The target is the gliding motility lipoprotein GldH from Bacteroidota.

Target sequence: MRKALILFLLLAACTKGLLYSSYQAVPSDGWDKNERLLFEYTSADSVGLHNLFITIRNDESFPYSNLFLITTITFPGGNELQDTLEYAMAEPDGRWLGSGMGGVKESKLWYKENVVFPENGVYRIHIAHAMRHNGEEQGIDRLQGITDVGLEIEKAE

Starting minibinder: MTEEELKELFKKYGVDYYIEDDGDIKVYIKYVDKGKLKFIIKGILKNGKIYYDLETFSNTSEEDRKLFVELYKAIKEFLEEKKKELQ

Predicted starting complex, target first:
Amino acid sequence: MRKALILFLLLAACTKGLLYSSYQAVPSDGWDKNERLLFEYTSADSVGLHNLFITIRNDESFPYSNLFLITTITFPGGNELQDTLEYAMAEPDGRWLGSGMGGVKESKLWYKENVVFPENGVYRIHIAHAMRHNGEEQGIDRLQGITDVGLEIEKAE
Amino acid sequence: MTEEELKELFKKYGVDYYIEDDGDIKVYIKYVDKGKLKFIIKGILKNGKIYYDLETFSNTSEEDRKLFVELYKAIKEFLEEKKKELQ
């Protein structure tokens, strides 16, 4: 009993770390290029390290092997941090990299690692798609096949 | 925080830095301790808005991260003061 309790406490300590998890559904008629999905995270830890992930759910109608995103983090004081991101969503042979049974796949994608939130308060993270047709400068107005976008924040260590 | 005060702070902590003030105002720093890159702060005032690119690495100690926050706040104060001067 005491040995099993010690093992249980050690296992419980290894499962901590998730501080934020939120998902937003994308309308079934597509993700508008001007639609910025908003995620709000309140931080009270100005020295800890955090890992940020973007979770994407896609169905069979997503026609690309890659996904391009633009993110903006707005700090409590109003300052901004922007990123342009590219993720592989499928193998070169078309096989989805995401997990799941059936027609919807989920991918947990590294967004930022070892992040310090240097101000206490509310951080606003906006996520929009930045998809273009191959070889064209013109963006895709309404992206098909993305069903959900999520943001997850974990304590690093 | 003036530019000279900011430079003195960077020199005090041995931070590698680059400051450009010609239309757009840019402050780039990196902190290396014992041959290891600990963090990078890039701050840019452009078209009346302030943007950051912040990188902290897993090898940072709590003391390194406290320094990171101190330097971030100093750069923020400098850029916000410059933003007010342009309004």

Every structure and binding effect here is computed; none has been measured in a laboratory.

What does Y51F do on the binder's fourth strand?

Prediction: The mutant scores level with the starting design, which remains the current lead. Binder Tyr51 only grazes target Glu80 and Gln82, and Phe51 grazes just Glu80. The lost hydroxyl appears to have little role at the interface.

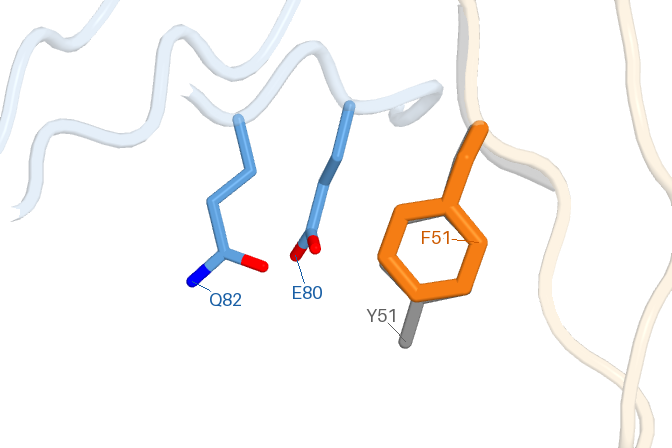
Y51F beside target Glu80 and Gln82, with the old side chain in gray, the new one in orange and target residues in blue. The close-ups each come from a single predicted structure, whose polar contacts are dashed; some don't hold up in repeat predictions, and the text doesn't count them.

How does L37P/T56V/F57S/S58K fare?

Prediction: It comes out ahead and becomes the current lead. On the fourth strand, binder Thr56 hydrogen-bonds to the backbone of target Asn114 and rests against Val116. Val56 trades that bond for nonpolar contact with target Leu49, keeping Val116, while binder Glu62 gains contact with target Val47.

Binder position 37, on the third strand, makes no lasting target contact, and loop positions 57 and 58 only brush target Leu49 and Asn114 before and after. A better hydrophobic match at 56 is a plausible cause, but no mutation is isolated.

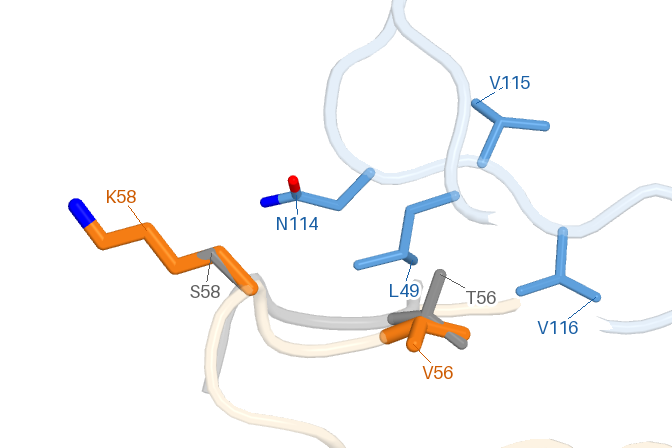
T56V and S58K with target Leu49, Asn114, Val115 and Val116.

What comes of K11E/Y51F/K66L?

Prediction: The result is about even, and the current lead stays. On the binder's second helix, Leu66 sits against target Val47, which Lys66 hardly reaches, but binder Glu62 loses its contact with that valine. The two effects may cancel. Binder position 11, on the first helix, stays out of the interface, and 51 remains marginal.

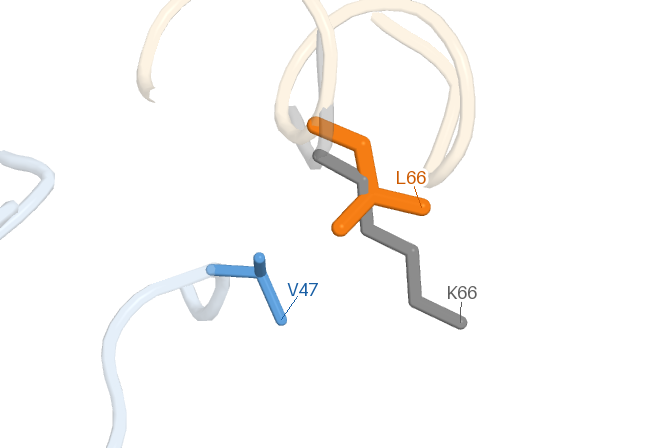
K66L beside target Val47.

What happens with Y52P, in the fourth strand?

Prediction: This mutant scores above the current lead and replaces it. Binder Tyr52 lies against target Asn79, whereas Pro52 meets both Asn79 and Phe75. Proline often disrupts strands because it lacks a backbone NH, but here its compact nonpolar ring seems to suit the surface beside the target's aromatic ring.

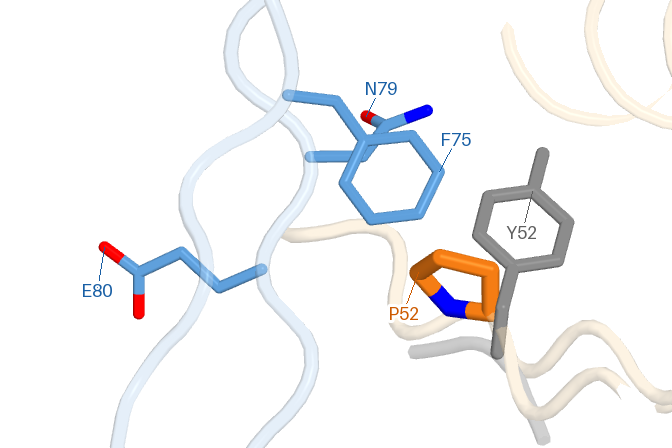
Y52P with target Phe75, Asn79 and Glu80.

Where does I50L/V56F/R65F/F68Y land?

Prediction: Far behind the current lead, with no reliable placement on the target. In the lead, binder Arg65 on the second helix hydrogen-bonds to the backbone of target Val47, lies along Val47, Leu49 and Val116, and forms a salt bridge with Glu157. Phenylalanine can make neither polar interaction.

Binder Val56 and Phe68, both against target Val116, also grow, and binder Ile50, backbone-bonded to target Glu80, changes shape. Any of these could contribute.

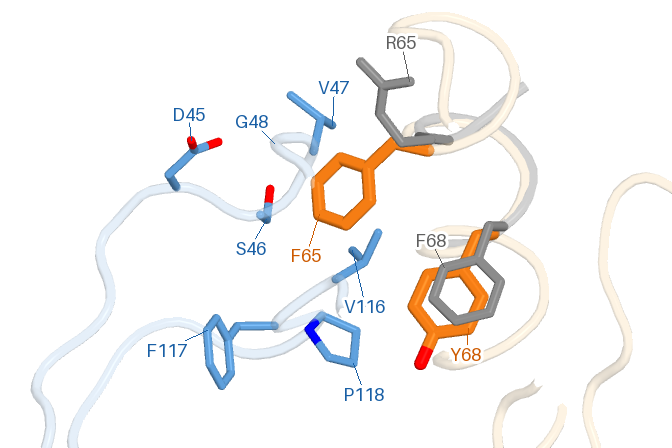
R65F and F68Y overlaid on the lead's pose, with target Asp45 through Gly48 and Val116 through Pro118.

How does P52G/K58I/E62Q/K66I compare?

Prediction: It scores far below the current lead. Binder Gly52 makes a backbone hydrogen bond with target Glu80 but gives up proline's contacts with Phe75 and Asn79. Binder Ile58 gains contact with target Asn114, and binder Tyr72 a hydrogen bond to target Asn79, while binder positions 62 and 66 still only skim target Val47. Glycine's flexibility and missing side chain may outweigh the gains, though the other mutations could share the blame.

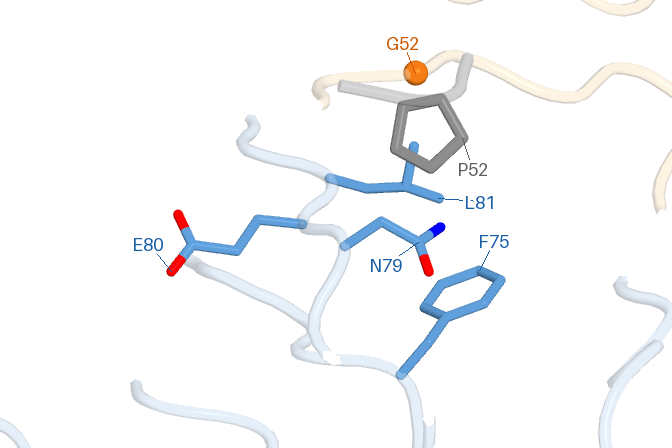
P52G with target Phe75, Asn79, Glu80 and Leu81.

What is the effect of P52Y/V56T/L86E?

Prediction: The mutant comes out far behind. Restoring binder Tyr52 loses that position's contact with target Phe75, and restoring binder Thr56 loses its contact with target Leu49. Position 86, at the end of the binder's second helix, makes no steady contact either way. This supports the inference that both hydrophobic contacts are useful.

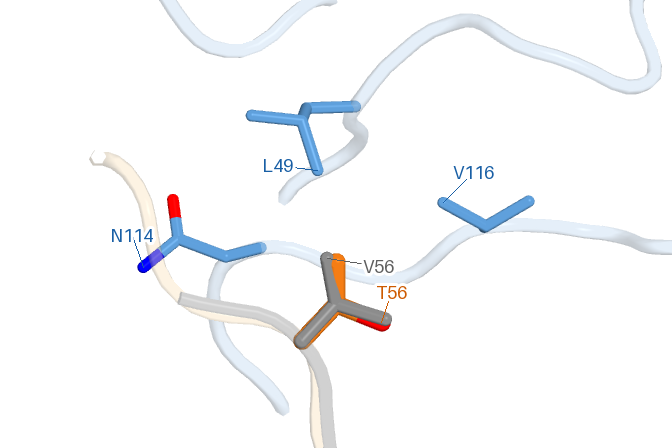
V56T with target Leu49, Asn114 and Val116.

What about Y51F/F68Y/V69F?

Prediction: It falls far below the current lead, and its position on the target is uncertain. In the lead's second helix, Phe68 meets target Val116 and Val69 meets target Pro118. Since Y51F alone is neutral in the starting design, the likelier problems are the added hydroxyl at 68, the much larger side chain at 69, or both.

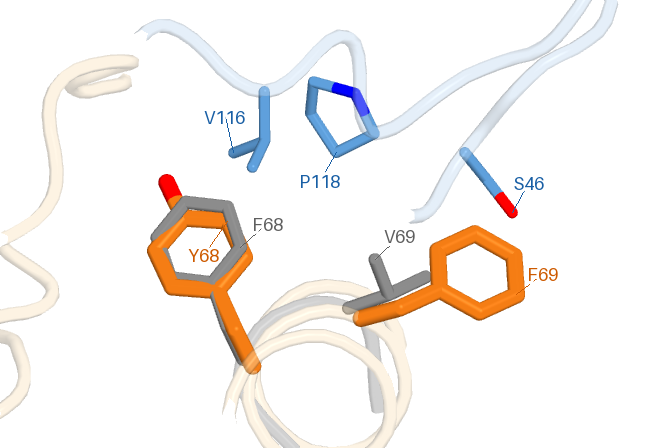
V69F and F68Y with target Ser46, Val116 and Pro118.

How does the design respond to D24E/I25K/S57Y/V69I?

Prediction: It comes out behind by a wide margin. Binder Ile69 keeps valine's contact with target Pro118 and adds Ser46, while binder Tyr57 loses serine's faint touch on target Leu49 and Asn114. Binder positions 24, in a loop, and 25, on the second strand, have no stable target contact before or after. The contacts do not explain so large a drop; replacing hydrophobic Ile25 with a charge might disturb the binder's own fold.

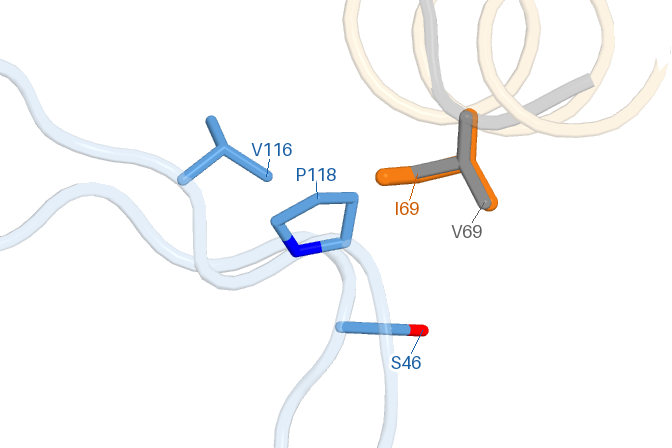
V69I with target Ser46, Val116 and Pro118.

What follows from V56F/K66I/Y72F?

Prediction: This mutant scores far below the current lead and cannot be placed with confidence. In the lead, binder Tyr72 on the second helix nestles against target Phe75, Pro118 and Glu119 and hydrogen-bonds to Glu119. Phe72 lacks the hydroxyl for such a bond, and binder Phe56 may be too bulky beside target Leu49 and Val116. Both are stronger suspects than the loss of binder Lys66, which scarcely reaches target Val47.

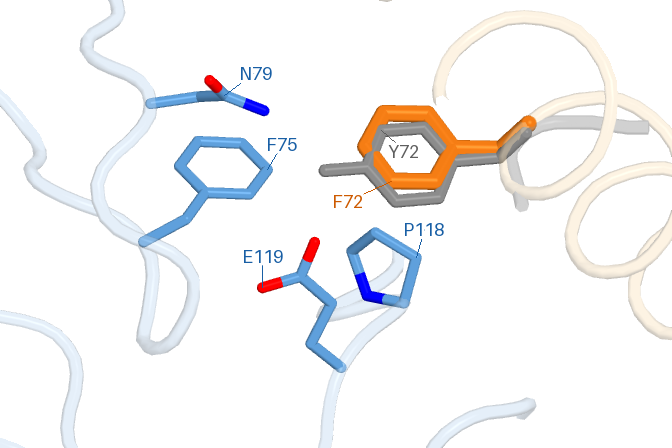
Y72F with target Phe75, Asn79, Pro118 and Glu119.

Where does Y51F/P52I/F68L stand?

Prediction: It comes out ahead and is carried forward as the current lead. Binder Ile52 exchanges proline's contacts with target Phe75 and Asn79 for a hydrogen bond from its backbone to Asn79. Binder Leu68 holds target Val116 with a smaller hydrophobic side chain, and binder Phe51 stays peripheral.

Nearby contacts shift too. Binder Asp53 now meets target Leu81, and binder Leu54 moves from target Phe75 to Pro118. Binder Ile50 and Lys76 lose their packing against target Asn79 and Glu119, respectively. The strand may settle more favorably, but the credit belongs to the combination.

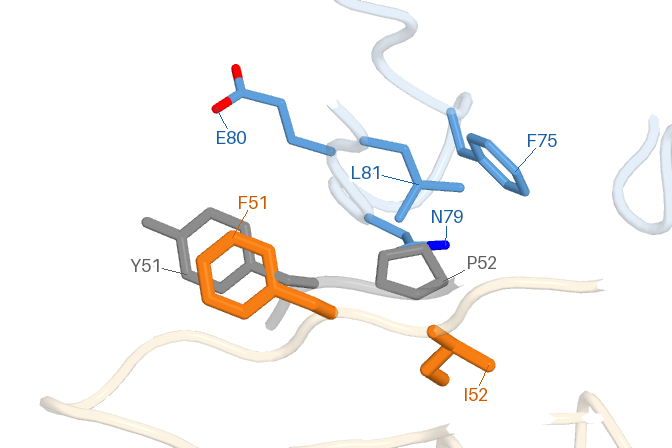
P52I and Y51F with target Phe75, Asn79, Glu80 and Leu81.

What does the charge reversal K66E do?

Prediction: It roughly ties with the current lead, which is kept. Lysine and glutamate at binder position 66 both make only glancing contact with target Val47, so charge seems to matter little at this edge of the interface.

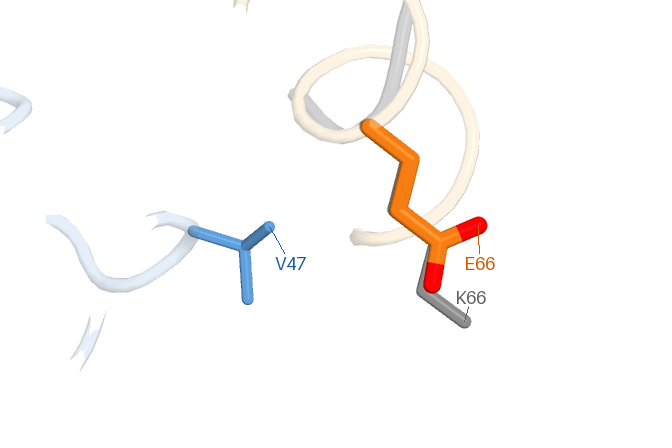
K66E beside target Val47.

How does I50L/D53M/V56H perform?

Prediction: The mutant scores far below the current lead. Binder His56 touches target Asn114 and hydrogen-bonds to its backbone, but abandons valine's contacts with Leu49 and Val116. On the same strand, Met53 has less contact with target Leu81 than Asp53 does, and position 50 stays marginal.

Binder Glu62 also loses target Val47, although binder Tyr72 gains a bond to target Asn79 and binder Lys76 a contact with target Glu119. As with threonine, a hydrogen bond at 56 looks like a poor trade for hydrophobic contact, though neither case is isolated.

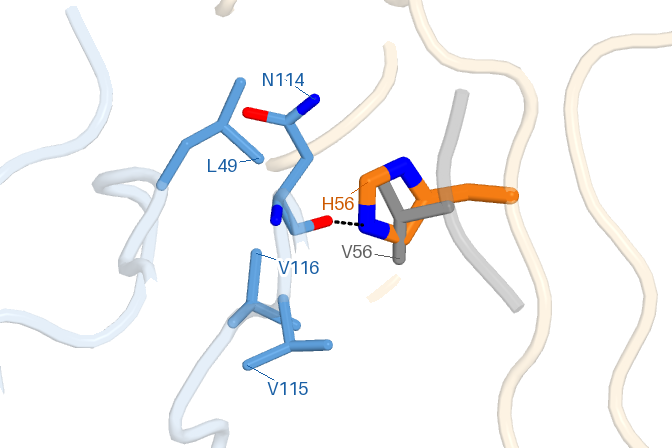
V56H with target Leu49, Asn114, Val115 and Val116.

What happens with L54D, also on the fourth strand?

Prediction: It comes out behind the current lead. Binder Leu54 rests against target Pro118, whereas Asp54 merely grazes Val116. Binder Leu68 also loses target Val116, while binder Tyr72 gains a hydrogen bond to target Asn79. A short, charged side chain probably suits this nonpolar patch poorly, since it sheds water at a cost and offers little hydrophobic surface.

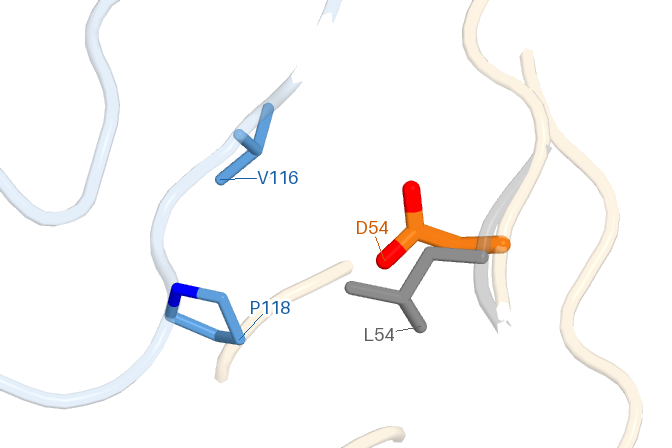
L54D with target Val116 and Pro118.

What is the result of I50L/S57N/R65T/Y72T?

Prediction: It scores far below the current lead, with no dependable binding geometry. Threonine is probably too short to replace binder Arg65 across target Val47, Leu49 and Val116, or binder Tyr72 across target Phe75, Pro118 and Glu119, and each original residue also supplies a hydrogen bond. Binder Ile50 and Ser57 hardly engage the target, making their mutations less likely causes.

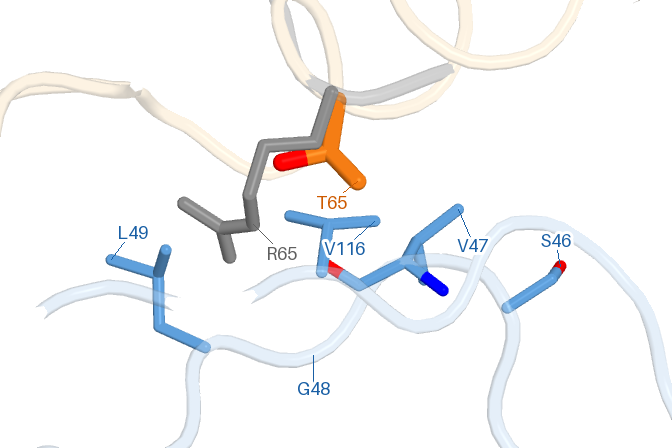
R65T overlaid on the lead's pose, with target Ser46, Val47, Gly48, Leu49 and Val116.

Which design is best overall?

The lead that emerges from Y51F/P52I/F68L comes out far ahead of the start in the prediction, with a confidently modelled interface. Relative to the start, it carries L37P/Y51F/Y52I/T56V/F57S/S58K/F68L.

Final sequence: MTEEELKELFKKYGVDYYIEDDGDIKVYIKYVDKGKPKFIIKGILKNGKIFIDLEVSKNTSEEDRKLLVELYKAIKEFLEEKKKELQ

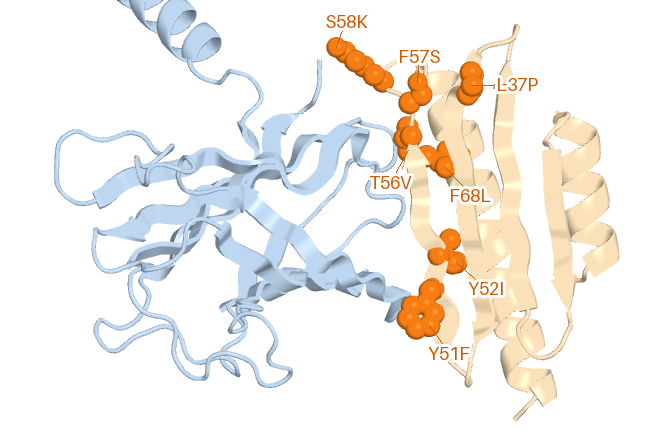
The final complex, with the target in pale blue, the binder in pale orange and side chains that differ from the start as orange spheres.

What does GldH want from a binder?

The predictions favor a strand and helix that cover target Val47, Leu49, Phe75, Val116 and Pro118. On the binder's strand, they favor hydrophobic Leu54 and compact, nonpolar Val56, with Asp53 against target Leu81. Proline or isoleucine at binder position 52 appears in better designs than tyrosine or glycine.

On the binder's helix, they favor leucine or phenylalanine at 68, valine at 69, and keeping Arg65 and Tyr72, which each combine broad packing with a hydrogen bond. Binder Glu62 and Lys76 add contacts with target Val47 and Gly77, while binder positions 51 and 66 tolerate some change.

The clearest thing to avoid is aspartate at binder position 54. Polar or bulky residues at 56, tyrosine at 68, larger residues at 69 and replacements for Arg65 or Tyr72 also look unfavorable, though that evidence comes only from combined mutations.